Researcher: The target is a bacterial quercetin 2,3-dioxygenase: MSKRYAKLGPGEGPNYDWENDHTFVKVSGQDTDGAYTLMEDNLKASFALGLHRHDTHAETFYFLEGAVDFYVDGDWHRCTPGTTMHVPPGVPHACRVADGAPARMLMIFQPSGFDGFLAELAKMTEADFADEAKMAELNARYDIVPMGPVPAHPEDRV

The starting minibinder is: MKKEKALLFYGDGPYEFRRNYDVKPEDPDDIIFAYRDPVDGIIYYLVYNPNDPDNPYLEFEDDDGNKYKIKVYRSQIIGIEDD

The predicted pose of the binder on its target:
């Protein structure tokens, strides 16, 4: 490393503009010697993550704009700006933007690796995403254990 | 539209829904796919209408008989094509 620090301004850094969100790598796993990855996620109105867990990673979220409905270990929480959500390894979680409105959050992944996961996803085709064996292999390498679609929310009751 | 499966993607991997012919749709143009969660056994129904393709949804019933409806986005589904 030629410098002993890293600075990225707004909109700077490796980034991936997906159908449902726009992710930015603000501190890479290489920057931290594997200790963590820091991401900024700009969530589009369509953003949702189904239920999943990580067996060896912890995640910490800090919410910046808008609101996110966050399911953790059996409970739903409305996360508004200034909220922190820490998810230890093994804890099932899911989330979606509240009321179909855009949101923005920071994500810290400990240890690092998630920036590598995003880089691999960016190279994949629709056929790759439909390939169950390929997705299962990829999820296993990056400590992602899918657990189903979005959990029941009382607001969804008919 | 002739698909026998649809993949619902939540960023981490697809959930494979397979065409279901047992549940009678309220709208006869609805196409229904089903996914059974292997952990809790709950069956999720993905409902798609080719005449209203931007408004797919999930539907399911819990063990107490409560029914839920969840809007999903067309961009979250792989394998369903508008003609």

Modeller: Every structure and binding outcome here is computed, not measured.

Researcher: With Tyr10→Gln, would the binder hold the target more firmly?

Modeller: Yes, more firmly, the predictions say. The binder's loop residue Tyr10 lay against the target's Ala48, Leu49, Gly50 and Pro149. Glutamine keeps most of that packing, forms a backbone hydrogen bond with Gly50, and also bonds to Val150's backbone. A slimmer, flexible side chain may let the loops settle together. This mutant becomes the baseline.

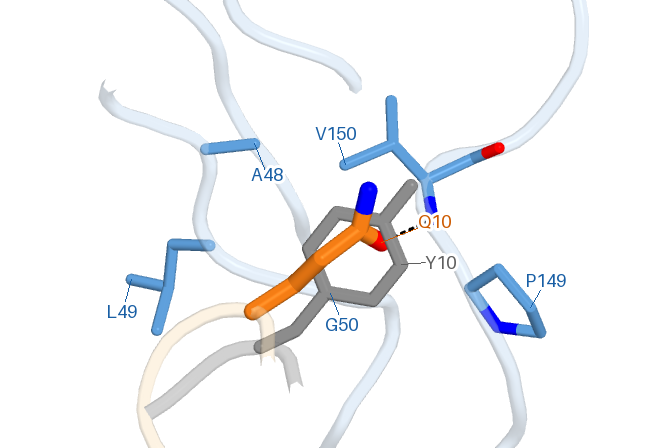
Tyr10→Gln beside the target's Ala48, Leu49, Gly50, Pro149 and Val150, with the old side chain gray, the new one orange and target residues blue. Here and below, any dashes link polar atoms that lie close in one sampled model; only those that persist from model to model count as bonds in the text.

Researcher: Does Asp37→Asn weaken the interaction?

Modeller: No, the modelled interaction tightens. On the binder's third strand, Asp37 only grazed the target's Met147 and Gly148. Asparagine hydrogen-bonds to Met147's backbone, and the binder's Val39 now touches that methionine. The amide can donate a hydrogen bond where a carboxylate cannot, which probably explains the gain. The substitution joins the baseline.

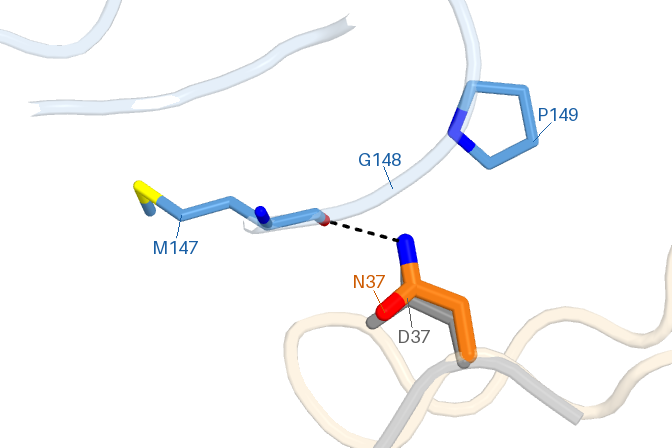
Asp37→Asn with the target's Met147, Gly148 and Pro149.

Researcher: Tell me what Phe9→Lys does to affinity.

Modeller: It leaves predicted affinity about unchanged. Either side chain rests on the target's Phe129 from this binder loop, so lysine's hydrocarbon stem can apparently stand in for the ring. The baseline keeps Phe9.

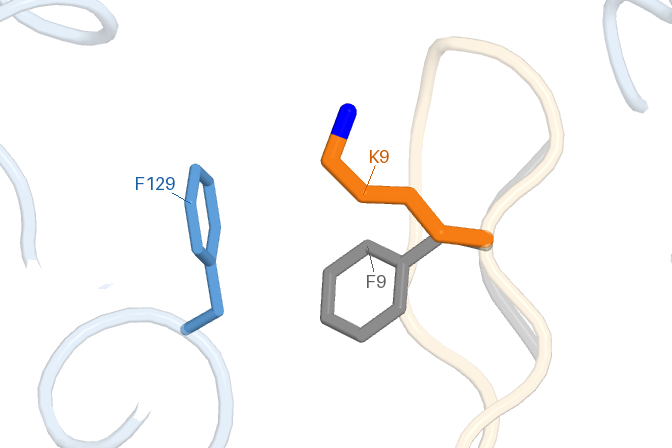
Phe9→Lys next to the target's Phe129.

Researcher: Does the Leu7→Ala mutant gain or lose affinity?

Modeller: Neither; computed affinity is much the same. Leu7, on the binder's first strand, touches the target's helical Ala130, while alanine makes no lasting contact. That packing seems to contribute little. Leu7 stays.

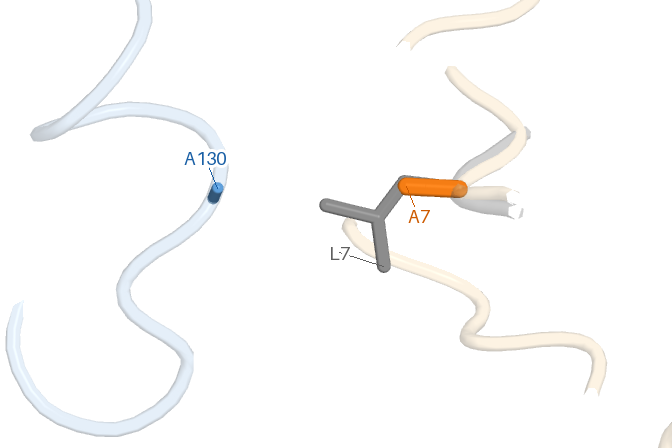
Leu7→Ala near the target's Ala130.

Researcher: Should Ser75→His be avoided?

Modeller: Yes, predicted binding drops. The binder's loop residue Ser75 sits against the target's Glu19 and hydrogen-bonds to Asn20 and Ser46. Histidine still reaches Glu19 and Asn20, but loses the Ser46 bond and its own backbone bond to Asn20. The ring is probably too bulky for this polar spot, and a new bond from the binder's Gln76 to Asn20 does not compensate. Ser75 remains.

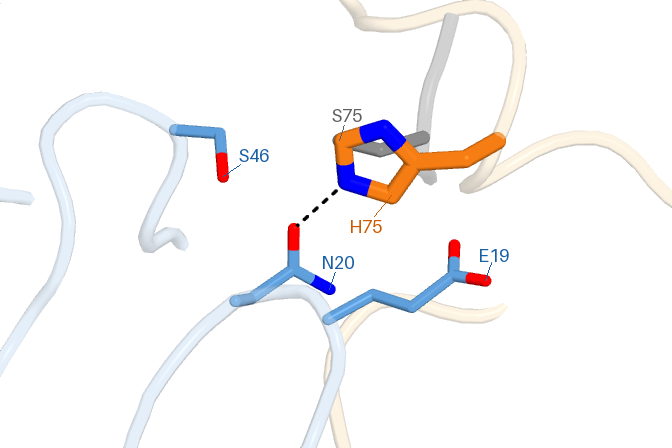
Ser75→His among the target's Glu19, Asn20 and Ser46.

Researcher: Would Gln10→Met give a firmer hold?

Modeller: No, the expected hold is about as firm as before. Methionine keeps the backbone bond with the target's Gly50 and packs against Gly50 and Pro149. It gives up the hydrogen bond to Val150, but the binder's Tyr44 makes one instead. A flexible, uncharged side chain may matter more here than the amide itself. The baseline retains Gln10.

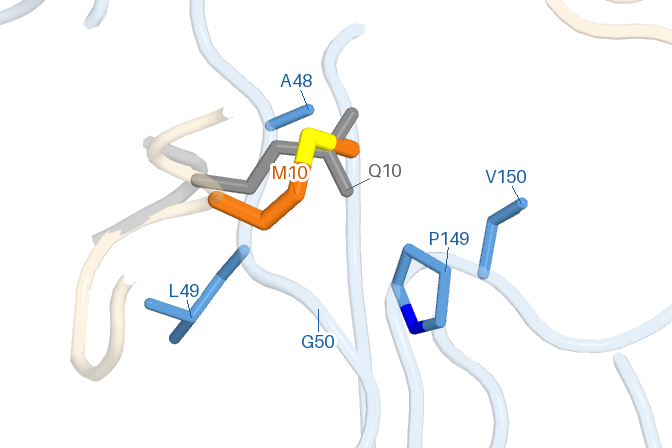
Gln10→Met with the target's Ala48, Leu49, Gly50, Pro149 and Val150.

Researcher: Does Asp12→Val weaken the interaction?

Modeller: No, it is predicted to tighten greatly. The binder's loop residue Asp12 scarcely reached the target's His52 and Ile144, whereas valine nestles against Gly50 and His52. Burying a carboxylate is costly, so a small nonpolar group likely fits better. The binder's Tyr15 also gains a hydrogen bond to the backbone of the target's Met147, though the binder's Gln10 loses some packing. Val12 enters the baseline.

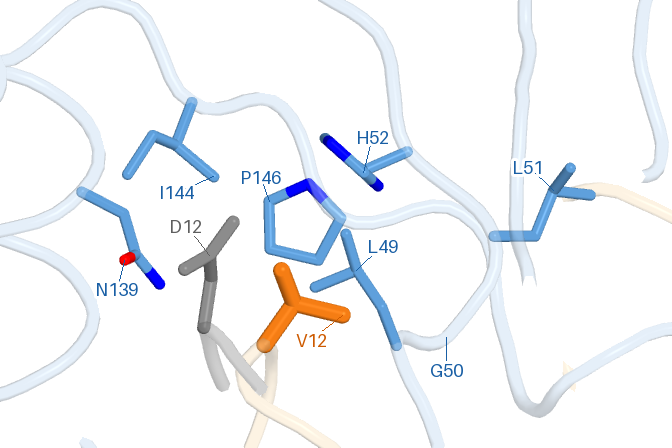
Asp12→Val near the target's Gly50, His52 and Ile144.

Researcher: What does Leu8→Tyr do to affinity?

Modeller: It lowers predicted affinity sharply. Both residues meet the target's Pro149 from the binder's first strand, but with tyrosine the neighbors shift. The binder's Val12 leaves the target's Gly50 for Leu49 and Pro146, while the binder's Gln10 and Tyr15 lose their bonds to Val150 and Met147, respectively. The larger ring may push this whole patch out of place. Leu8 is kept.

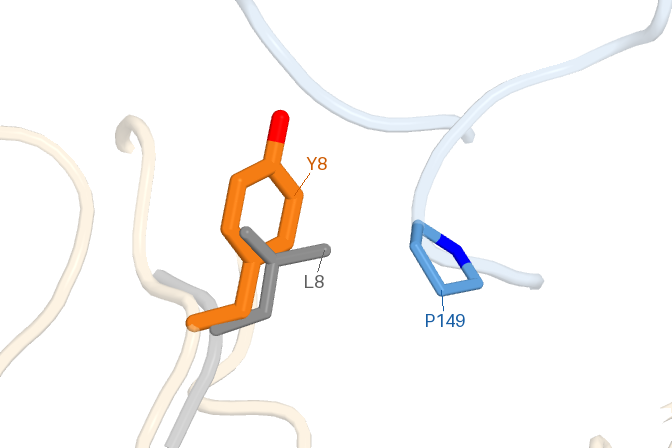
Leu8→Tyr against the target's Pro149.

Researcher: Is affinity gained or lost with Glu16→Pro?

Modeller: Neither, by the prediction. Glu16, on the binder's second strand, has no persistent target contact. Proline touches the target's Glu132, and the binder's Arg18 forms a salt bridge to that glutamate, but the Tyr15 bond to the target's Met147 disappears. These changes may cancel. The baseline is unchanged.

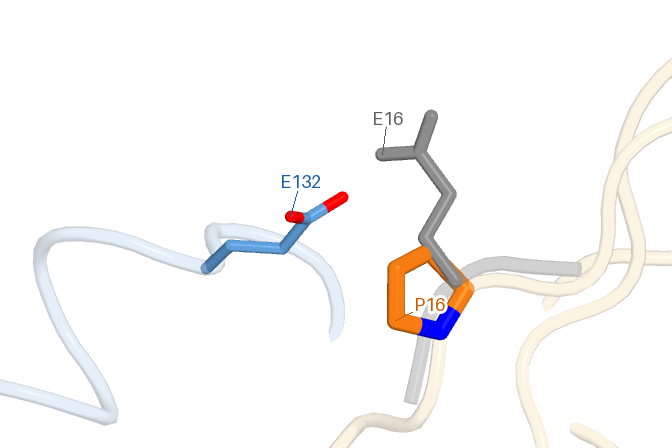
Glu16→Pro beside the target's Glu132.

Researcher: Is Lys69→Tyr a substitution to avoid?

Modeller: Yes, computed binding falls steeply. Lys69, on the binder's sixth strand, pairs backbone to backbone with the target's Asp156. The tyrosine mutant cannot be placed on the target reliably, so its contacts offer no explanation. Lys69 stays.

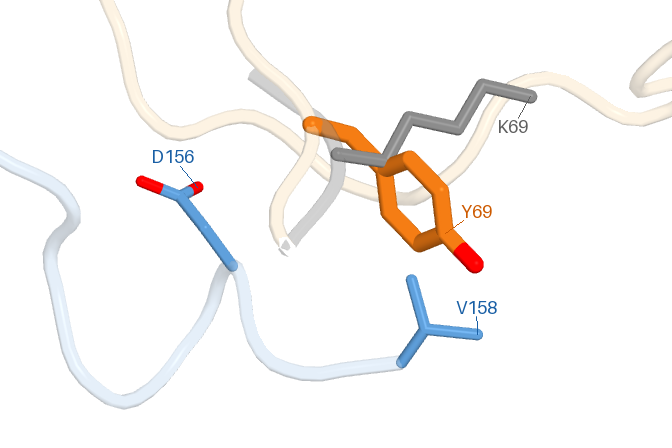
Lys69→Tyr, laid onto the baseline's pose, with the target's Asp156 and Val158.

Researcher: Would the binder grip more firmly with Leu7→Ile?

Modeller: No, about equally firmly in the model. Isoleucine touches the target's Ala130 as leucine does, and alanine already suggested that this contact is dispensable. The baseline stands.

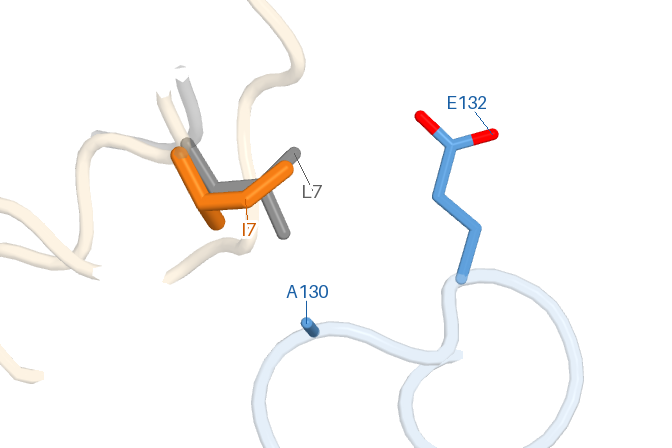
Leu7→Ile with the target's Ala130 and Glu132.

Researcher: Does Leu7→Lys weaken the interaction?

Modeller: No, the predicted interaction is essentially unaffected. Lysine keeps the packing on the target's Ala130, and adds a hydrogen bond to its backbone and a salt bridge with Glu132. Meanwhile, the binder's Gly13 and Tyr15 lose bonds to the target's Asn139 and Met147. Those losses may offset the gains, or the position may simply matter little. Leu7 remains.

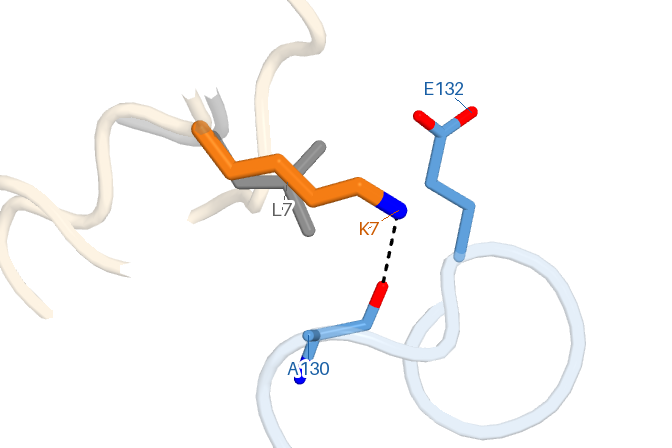
Leu7→Lys alongside the target's Ala130 and Glu132.

Researcher: Tell me how Lys67→Gln affects affinity.

Modeller: Expected affinity stays about level. This residue on the binder's sixth strand bonds backbone to backbone with the target's Val158. Glutamine does the same, so the charge appears unnecessary. The baseline keeps Lys67.

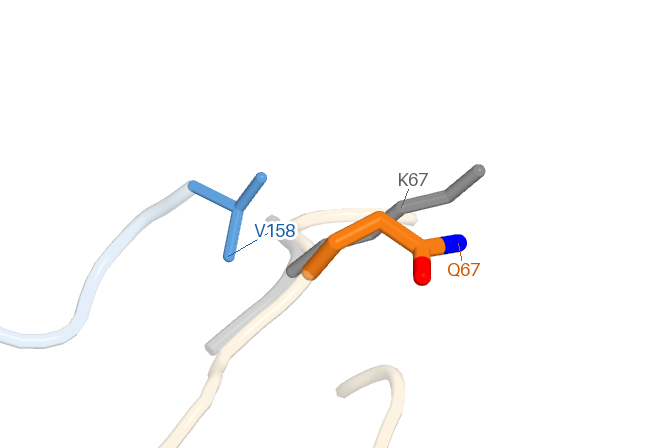
Lys67→Gln next to the target's Val158.

Researcher: Does the Tyr68→Phe mutant gain or lose affinity?

Modeller: Neither; modelled affinity holds steady. On that same binder strand, either ring lies against the target's Ala152, Asp156 and Arg157, which suggests the hydroxyl adds little. Tyr68 is retained.

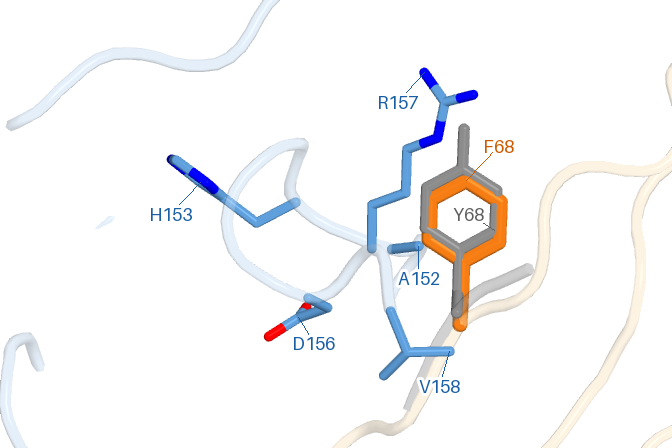
Tyr68→Phe with the target's Ala152, Asp156 and Arg157.

Researcher: Should Gln10→Asp be avoided?

Modeller: Yes, binding is predicted to drop. Aspartate preserves the backbone bond with the target's Gly50 but loses the Ala48 packing and the Val150 bond. Farther away, the binder's Ser75 lets go of the target's Asn20. Since methionine was tolerated, a short, charged group is probably a poor match for this largely nonpolar surface. Gln10 stays.

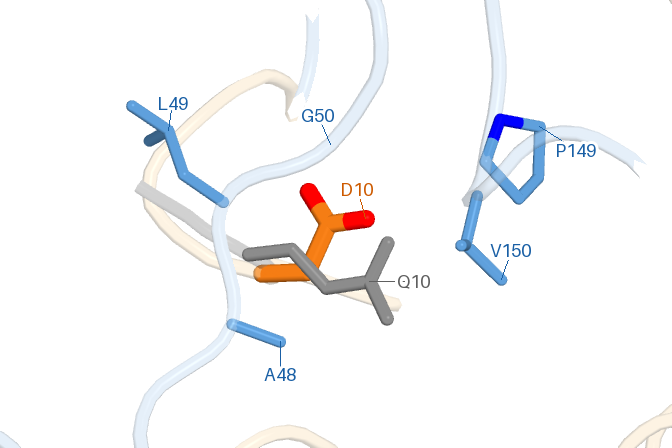
Gln10→Asp near the target's Ala48, Gly50 and Val150.

Researcher: With Lys69→Arg, would the hold be firmer?

Modeller: No, the computed hold is about the same. Arginine keeps the backbone pairing with the target's Asp156, though the binder's Gly13 loses its bond to the target's Asn139. Given the tyrosine result, this position may prefer a flexible, positive side chain, even though its contact is through the backbone. Lys69 is kept.

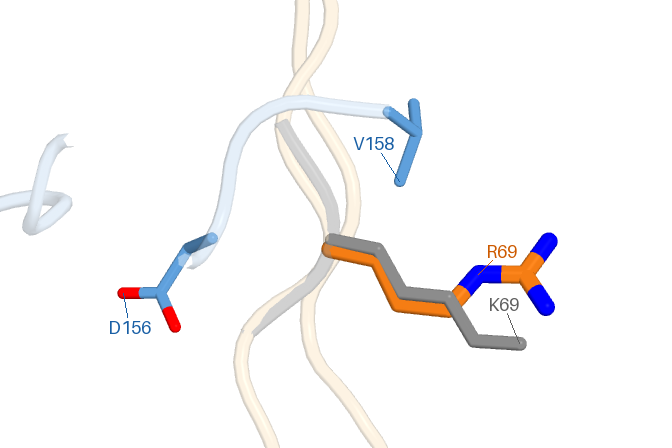
Lys69→Arg with the target's Asp156 and Val158.

Researcher: Which design is best overall?

Modeller: The baseline carrying Tyr10→Gln, Asp37→Asn and Asp12→Val. It has a confidently modelled interface and is predicted to bind far better than the start.

Its sequence is: MKKEKALLFQGVGPYEFRRNYDVKPEDPDDIIFAYRNPVDGIIYYLVYNPNDPDNPYLEFEDDDGNKYKIKVYRSQIIGIEDD

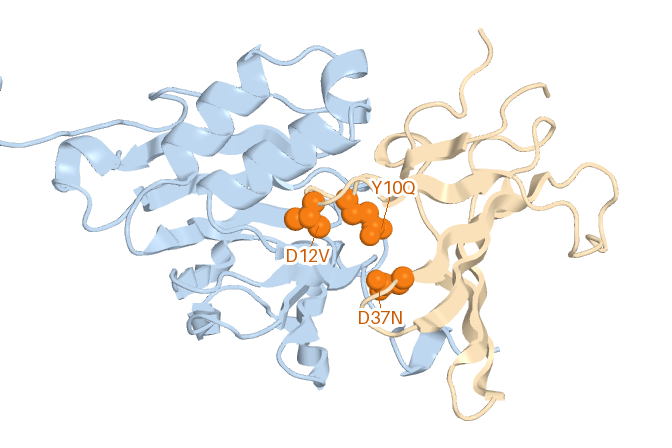
The final complex, with the target pale blue, the binder pale orange and the side chains that differ from the start as orange spheres.

Researcher: What does this target want from a binder?

Modeller: The predictions favor a close fit to the target's Ala48–His52 and Pro146–Val150 stretches. On the binder, that means a small nonpolar residue at 12, flexible and uncharged glutamine or methionine at 10, a hydrogen-bond donor such as asparagine at 37, and leucine rather than tyrosine at 8. The binder's Tyr15 also anchors here, though it was never varied.

Elsewhere, they favor small, polar serine at binder position 75, facing the target's Asn20 and Ser46. The binder's sixth strand pairs with the target's Asp156–Val158, and does equally well with tyrosine or phenylalanine at 68 and lysine or arginine at 69. Binder positions 7, 9, 16 and 67 tolerate the substitutions tried, and added salt bridges to the target's Glu132 bring no net gain. The predictions argue against aspartate at binder positions 10, 12 and 37, and against introducing rings at 8, 69 and 75.